Side-chain changes in a nanobody directed at an RNA polymerase alpha domain

The target is an RNA polymerase alpha subunit C-terminal domain-containing protein from Pseudoalteromonas.

Target sequence: MFMASQKLKKRLNELVEMCGSDRRAVRHIKRVKGAAPSHSNIHRARMEGTGTDYTILCYIQDIEASLSVEPPVDWQNPKWCEALSKRTAICLAYYALFESKAELRKELNTHGSVRLLKIRNFGKRSLDEITLWLS

Starting nanobody, numbered sequentially along the chain: EVQLVESGGGLVQPGGSLRLSCAASGFPMLEEYKAWFRQAPGKEREFVAESVNILPAFYGASVVGRFTMSRDDSKNTVYLQMNSLRAEDTAVYYCAARNFYGTYPWSIYWGQGTLVTVSS

Predicted starting complex, target first:
Amino acid sequence: MFMASQKLKKRLNELVEMCGSDRRAVRHIKRVKGAAPSHSNIHRARMEGTGTDYTILCYIQDIEASLSVEPPVDWQNPKWCEALSKRTAICLAYYALFESKAELRKELNTHGSVRLLKIRNFGKRSLDEITLWLS
Amino acid sequence: EVQLVESGGGLVQPGGSLRLSCAASGFPMLEEYKAWFRQAPGKEREFVAESVNILPAFYGASVVGRFTMSRDDSKNTVYLQMNSLRAEDTAVYYCAARNFYGTYPWSIYWGQGTLVTVSS
Repeated sequence: MFMASQKLKKRLNELVEMCGSDRRAVRHIKRVKGAAPSHSNIHRARMEGTGTDYTILCYIQDIEASLSVEPPVDWQNPKWCEALSKRTAICLAYYALFESKAELRKELNTHGSVRLLKIRNFGKRSLDEITLWLS
Repeated sequence: EVQLVESGGGLVQPGGSLRLSCAASGFPMLEEYKAWFRQAPGKEREFVAESVNILPAFYGASVVGRFTMSRDDSKNTVYLQMNSLRAEDTAVYYCAARNFYGTYPWSIYWGQGTLVTVSS
């Protein structure tokens, strides 16, 4: 069993926290590469250091690339958030890669809005909007 | 200068009640994001309640139905009414607020906390 260096493990942990969960981190990797490991494999890699340094570095690079992308001009709200403004839907569905209203409710129940407020372009108006939408 | 000051913590028996206060200075908290979090010894910080602007408050699953946020506009203060307290509510309670008009890089302010102990 190969153990990743502490620097790689630390960086992967930071990136997964920025994604919000192992599952959303996997979605970021999949967006870049078209395929991704399971969220359990990401969890073990960041928590236990399993996997080669090369593999961990590839996850890091894929997540970093995904966190810097912009939506296409013709991007449309997915159905689960079609009622939201395009700006707010981009923040949740494109930048943060939420995939359902239930997933968003779970985030709010567990962490409140403090992590949502760190999402690119997600501010007061977006928070007001989802607060009313979910009430 | 922005400052959040919690008060109202103390020792209370199970089933009892406490009211926490968070007074803000340096920004108009009532039009902003405001929240309560708590941290028990050896545990991660846990979401308790939040409100934005005049919209209804949202509560964490472990406290919904027992805790209520309210506010006093004249004092730039938010409150957390904690009823039916349980031993697992023992924690340091923190007020947090976001000033949407504040200066980068730090836009979320935290108070120093107030200790609530629920014990027989």

All structures and binding outcomes described here come from computation rather than experiment.

1. For Tyr33Val in CDR1 and Arg98Phe in CDR3, made together, the predicted effect on binding is favorable. Tyr33 lies against the target's Ser113, Val114, Leu117 and Leu127, whereas the smaller valine meets Lys124 and Leu127. Arg98 touches target Leu117 and hydrogen bonds to its backbone; phenylalanine gives up that bond but covers both Val114 and Leu117. These two aliphatic residues plausibly suit a nonpolar partner better than a charged one, although neither change can be credited separately. The binder's framework Phe47 also gains contact with target Asn109 and Thr110. The double variant becomes the current lead.

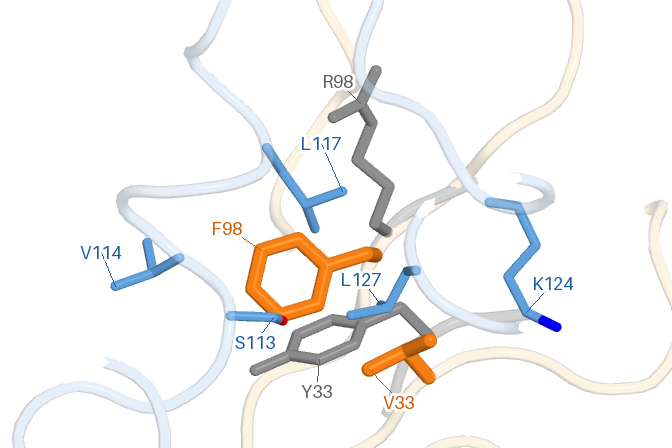
Tyr33Val and Arg98Phe beside target Ser113, Val114, Leu117, Lys124 and Leu127, with old side chains in gray, new ones in orange and target residues in blue. Each close-up shows one of several predicted models, with close polar atoms joined by dashes; only those that persist from model to model count as bonds in the text.

2. With Phe100His in CDR3, predicted binding worsens. Phenylalanine spans the target's Leu117, Gly123 and Lys124, but histidine keeps only Lys124. The smaller, more polar ring is probably a poorer cover for the leucine. Elsewhere, the binder's Tyr104 loses a hydrogen bond to the backbone of target Lys118. Phe100 is retained.

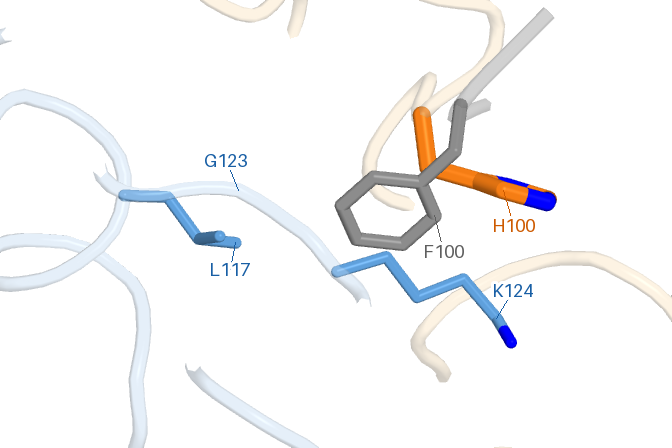
Phe100His with target Leu117, Gly123 and Lys124.

3. After Val33Tyr and Phe100Tyr, the binder likely binds much more loosely. The restored Tyr33 contacts target Ser113 and Leu117 instead of Lys124 and Leu127, while Tyr100 keeps Leu117 and Lys124 but loses Gly123. The binder's Trp106 also loses its contact with target Leu117 and its hydrogen bond to the backbone of Phe122. Two tyrosines may crowd the space around Leu117, but their individual costs are unresolved. Neither is kept.

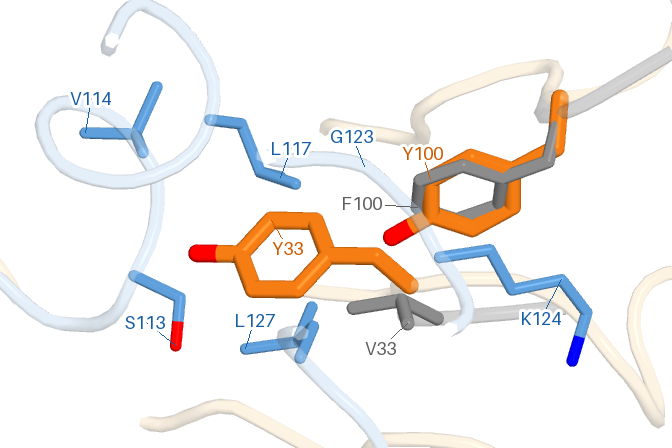
Val33Tyr and Phe100Tyr with target Ser113, Val114, Leu117, Gly123, Lys124 and Leu127.

4. In this model, Val52Leu in CDR2, combined with Phe100His, appears to leave the binder far worse at binding the target. Val52 touches target Leu127 and Thr131, and leucine retains only Leu127, while His100 merely grazes Leu117 and Lys124. The binder's Val33 and Leu55 also lose contact with target Leu127 and Leu132, respectively. Since histidine alone costs less in trial 2, the longer side chain at position 52 probably adds to the penalty, perhaps by displacing its neighbors from the target helix. The current lead stands.

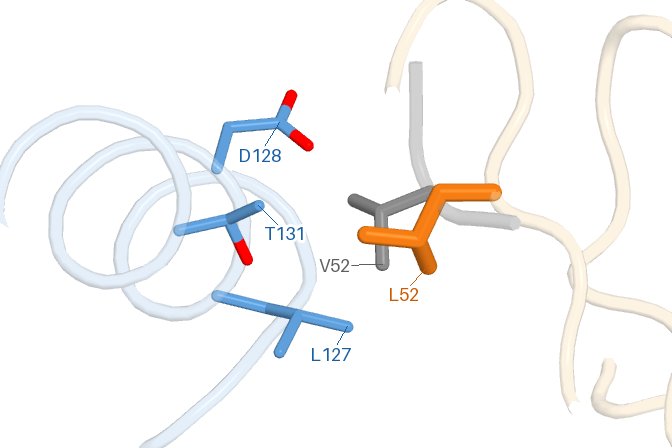
Val52Leu with target Leu127, Asp128 and Thr131.

5. For Glu31Asp in CDR1 together with Phe58Val in CDR2, the computed effect on binding is negligible. Glu31 only brushes target Lys124, and the shorter aspartate makes no stable contact. Phe58 rests on target Leu108 and Thr131, of which valine keeps Leu108. Unless the two changes offset each other, neither the reach of the glutamate nor the aromatic ring seems to matter much. The pair is not carried forward.

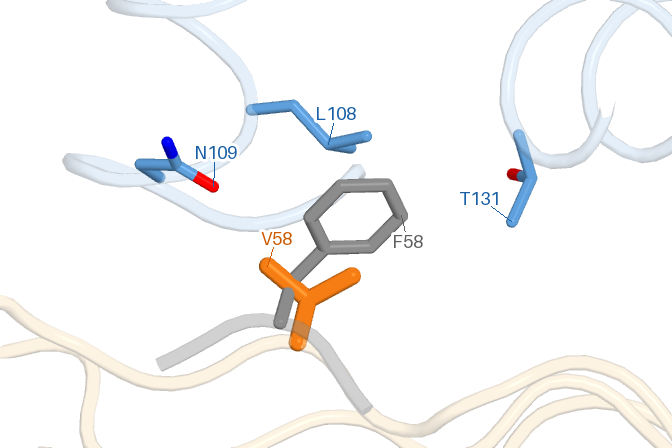
Phe58Val with target Leu108, Asn109 and Thr131.

6. When Glu50Phe is introduced in CDR2, predicted binding worsens sharply. Glu50 sits against the target's Gly112 and Ser113, where a loop enters a helix, and hydrogen bonds to both the backbone and the side chain of the serine. A carboxylate is well suited to the exposed amide groups at the start of a helix. Phenylalanine can make neither bond and adds bulk, which may explain why the variant cannot be placed reliably on the target. Glu50 stays.

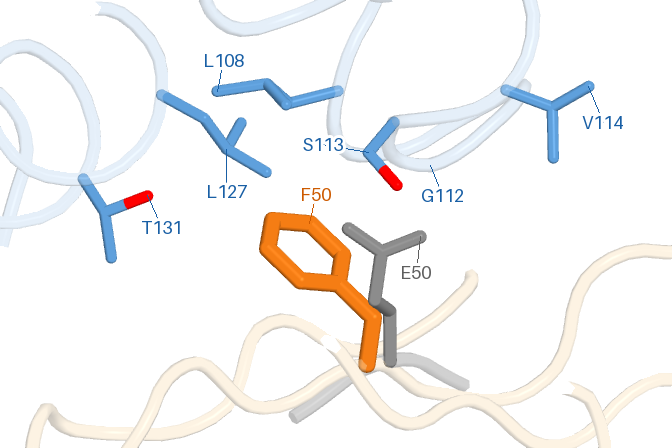
Glu50Phe with target Leu108, Gly112, Ser113, Val114, Leu127 and Thr131.

7. After Phe58Glu and the CDR3 change Ile108Phe, binding is likely to be much weaker. Glu58 gives up the target's Leu108 and Thr131 and scarcely reaches Asn109. The binder's Ile108 makes only glancing contact with target Val114, whereas phenylalanine there engages Val114 and Leu117. At the same time, binder Phe98 loses Val114 and Val33 loses Leu127. The new ring may compete with Phe98, or a negative charge may be unwelcome beside the target's Leu108; the trial cannot distinguish these explanations. Both changes are discarded.

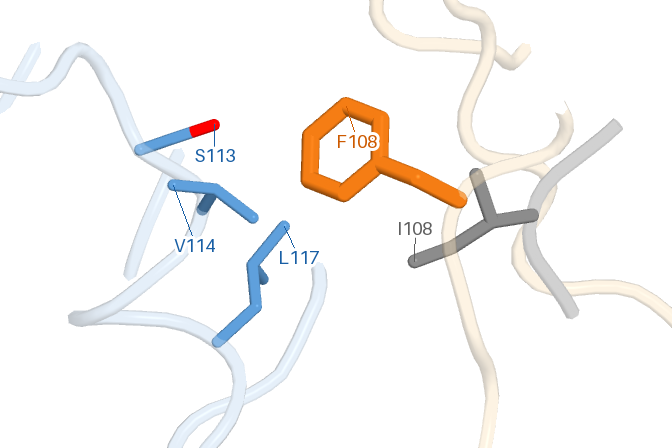
The binder's Ile108Phe with target Ser113, Val114 and Leu117.

8. In the model, Phe58Tyr with Phe100Trp leaves the binder no better or worse at binding. Tyr58 preserves the contacts with target Leu108 and Thr131 and adds a hydrogen bond to the threonine. Trp100 keeps those of phenylalanine and extends to target Leu116, Phe122 and Leu127. However, binder Val33 loses Leu127 and Phe98 loses Leu117, so the larger ring may partly take over surface that its neighbors already cover. The current lead is unchanged.

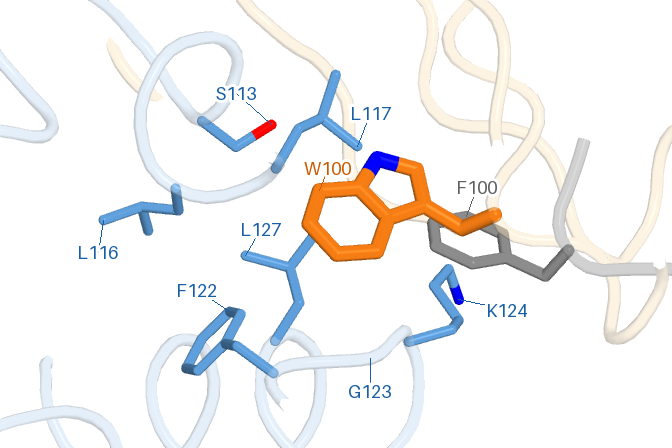
Phe100Trp with target Ser113, Leu116, Leu117, Phe122, Gly123, Lys124 and Leu127.

9. For Phe58Trp, the predicted effect on binding is essentially nil. Tryptophan adds target Asn109 and Leu134 to the existing contacts with Leu108 and Thr131, while the binder's Leu55 exchanges target Leu132 for Asp128. There appears to be room for a larger ring at position 58, but filling it brings no net benefit. Phe58 remains.

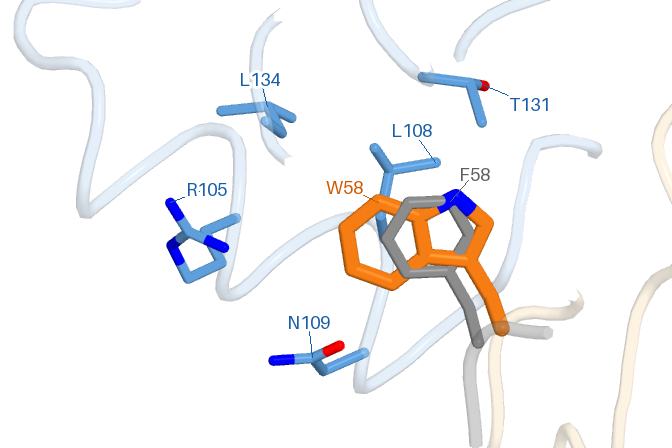
Phe58Trp with target Arg105, Leu108, Asn109, Thr131 and Leu134.

10. With Glu50Tyr, modelled binding deteriorates severely. As with phenylalanine, no dependable bound arrangement emerges. Tyrosine offers a hydroxyl, but at the far end of a rigid ring, where it is unlikely to reproduce the glutamate's hydrogen bonds to target Ser113. Both aromatic substitutions are consistent with a need for a slender hydrogen-bond acceptor, although they do not separate the loss of charge from the gain in bulk. The change is rejected.

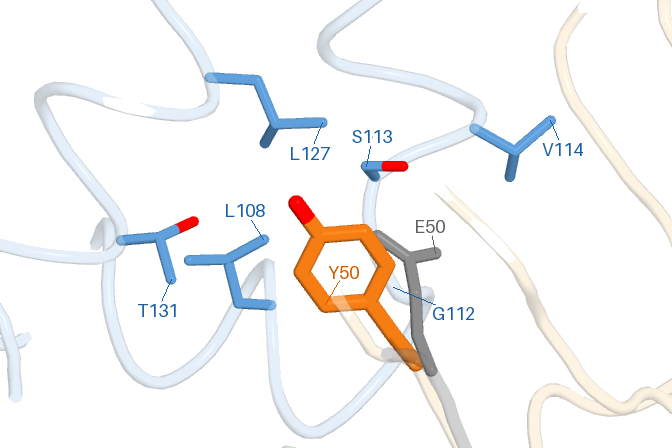
Glu50Tyr, laid onto the earlier design's pose, with target Leu108, Gly112, Ser113, Val114, Leu127 and Thr131.

11. After Phe58Leu, the binder likely binds as before. Leucine keeps target Leu108 and lets go of Thr131, as valine does in trial 5, and the binder's Val33 loses target Leu127. Because this change is made alone, it shows more directly that the predictions do not depend on an aromatic ring at position 58. It is not adopted.

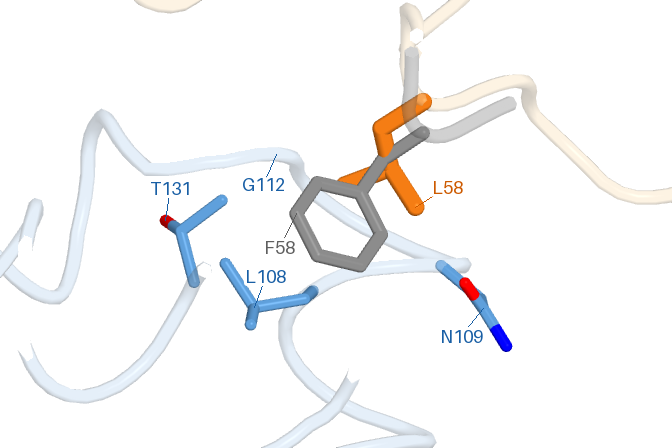
Phe58Leu with target Leu108, Asn109, Gly112 and Thr131.

12. In this model, Asn99Arg in CDR3 appears to make the binder better at binding the target. Neither asparagine nor arginine has a persistent contact with the target, so direct interactions do not explain the gain. Further along the loop, Tyr104 acquires a contact with target Asn121 while losing its hydrogen bond to the Lys118 backbone, and Trp106 forms one to the backbone of Leu117. Binder Phe37 and Val52 lose target Val114 and Thr131, respectively. An indirect effect on the shape of CDR3 is possible. Arg99 joins Val33 and Phe98 in the current lead.

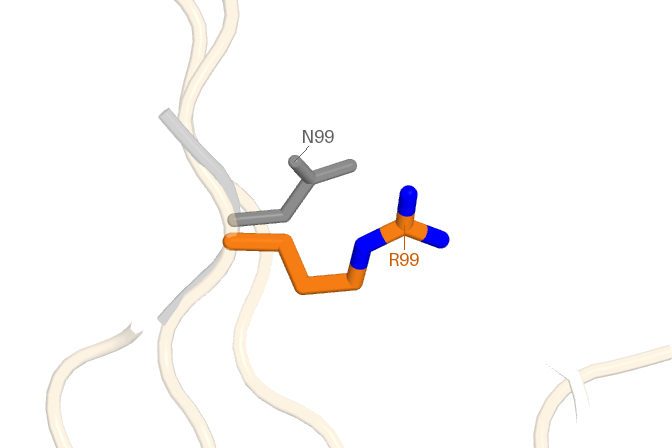
Asn99Arg, with no target residue near enough to be drawn.

13. For Phe58Asn, the computed effect on binding is neutral. In the current lead, Phe58 touches target Leu108 and Gly112. Asparagine stays against Leu108 and hydrogen bonds to its backbone, perhaps compensating for the lost nonpolar surface. The position thus accepts a small, uncharged polar residue as well as hydrophobic ones. The lead keeps phenylalanine.

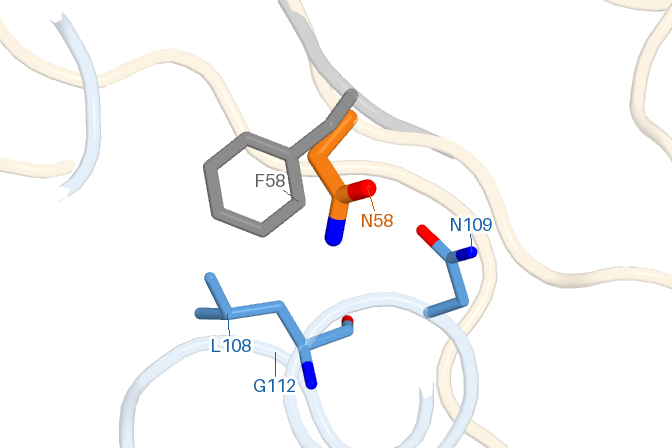
Phe58Asn with target Leu108, Asn109 and Gly112.

14. With Phe98Ile, predicted binding improves. Isoleucine contacts the same target residues as phenylalanine, Val114 and Leu117. The differences lie nearby: the binder's Trp106 gains target Val114 and Lys118, while Val33 loses Lys124. A compact branched side chain may cover the hydrophobic patch while leaving room for the tryptophan to settle beside it. Ile98 is carried into the current lead.

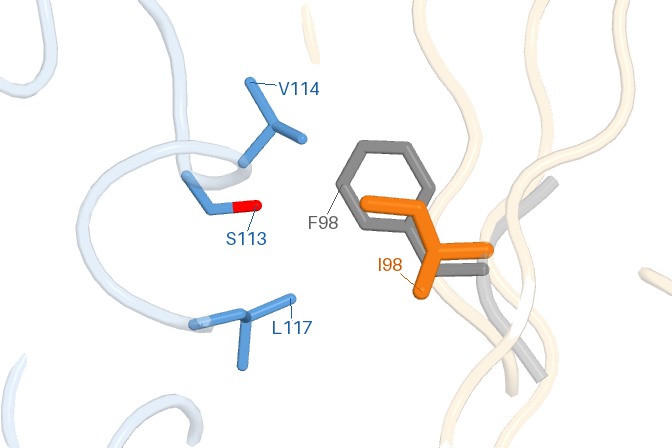
Phe98Ile with target Ser113, Val114 and Leu117.

15. After Asn53Arg in CDR2, the binder is expected to bind about as well as before. Asparagine has only marginal contact with target Asp128. Arginine forms a salt bridge with that residue, but also brings its positive charge close to target Lys124, and the binder's Leu55 loses target Leu132. Attraction and repulsion may roughly cancel on this mixed-charge surface. Asn53 is retained.

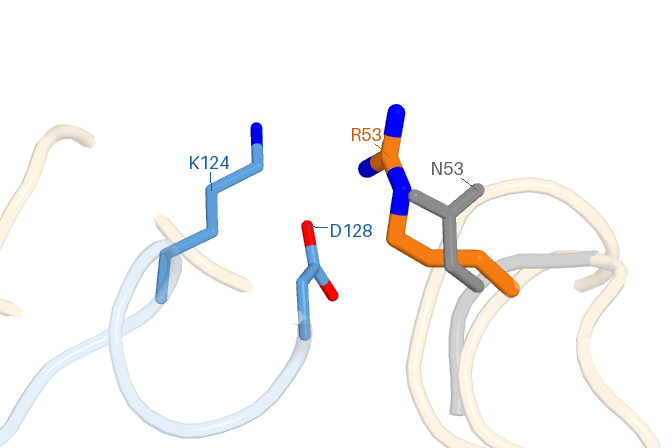
Asn53Arg with target Lys124 and Asp128.

16. In the model, Val33Lys leaves the binder much worse at binding the target. Valine by now touches target Ser113 and Leu127 only lightly, yet with lysine no credible placement on the target is found. A long, positively charged side chain would probably be difficult to accommodate beside Leu127 and near the target's own Lys124. A position that makes little contact can therefore still restrict what fits. Val33 is kept.

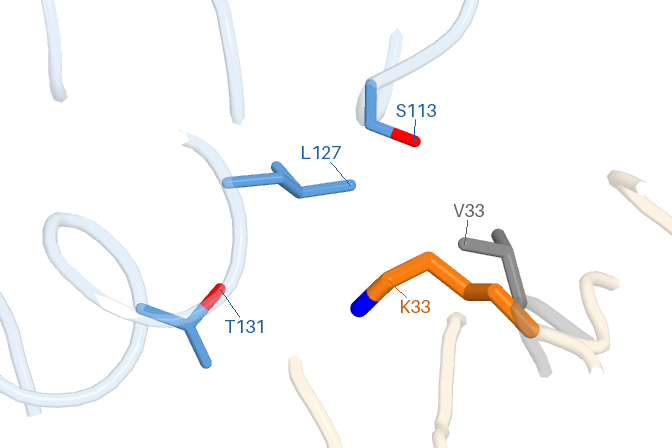
Val33Lys with target Ser113, Leu127 and Thr131.

The best design overall is that of trial 14, which differs from the starting nanobody by Tyr33Val, Arg98Ile and Asn99Arg. Its predicted binding is far better than that of the start, and its interface is modelled with confidence.

Final sequence: EVQLVESGGGLVQPGGSLRLSCAASGFPMLEEVKAWFRQAPGKEREFVAESVNILPAFYGASVVGRFTMSRDDSKNTVYLQMNSLRAEDTAVYYCAAIRFYGTYPWSIYWGQGTLVTVSS

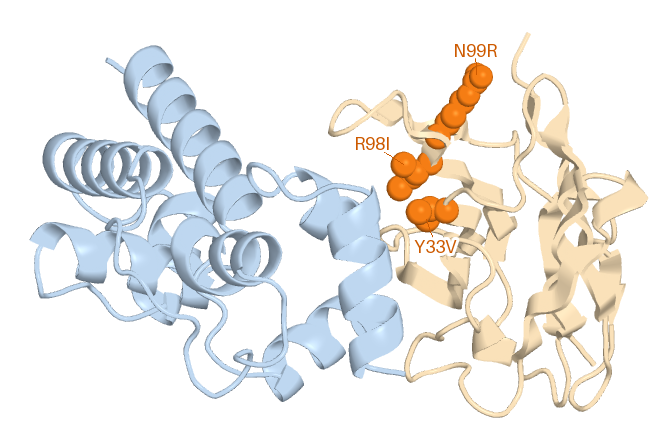
The whole final complex, with the target in pale blue, the binder in pale orange and the side chains that differ from the start as orange spheres.

Against this target, the predictions favor a polar anchor flanked by well-fitted hydrophobic side chains. The anchor is the binder's Glu50, hydrogen bonded to target Ser113, with Phe47 lying along the target from Asn109 to Gly112. On one side, binder Ile98, Phe100 and Trp106 converge on target Leu117, with Ile98 and Trp106 also covering Val114. Position 98 does best with a branched aliphatic residue, and position 100 with a large, mostly nonpolar ring. On the other side, binder Val52 and Leu55 follow the helix bearing target Leu127, Thr131 and Leu132, and valine appears preferable to leucine at position 52. Hydrogen bonds from the binder's Glu31 backbone, Tyr104 and Trp106 reach target Lys124, Arg87 and the Leu117 backbone, respectively, though their contributions are not isolated. A small nonpolar residue is favored at binder position 33, and arginine at 99 despite its lack of direct contact, while position 58 tolerates a wide range of uncharged side chains.

The predictions argue against aromatic residues at binder position 50, lysine at 33 and histidine at 100. They also disfavor tyrosines at both 33 and 100, and glutamate at 58 combined with phenylalanine at 108, although these are judged only as pairs. A larger ring at 58 or a salt bridge from 53 adds contact without improving predicted binding.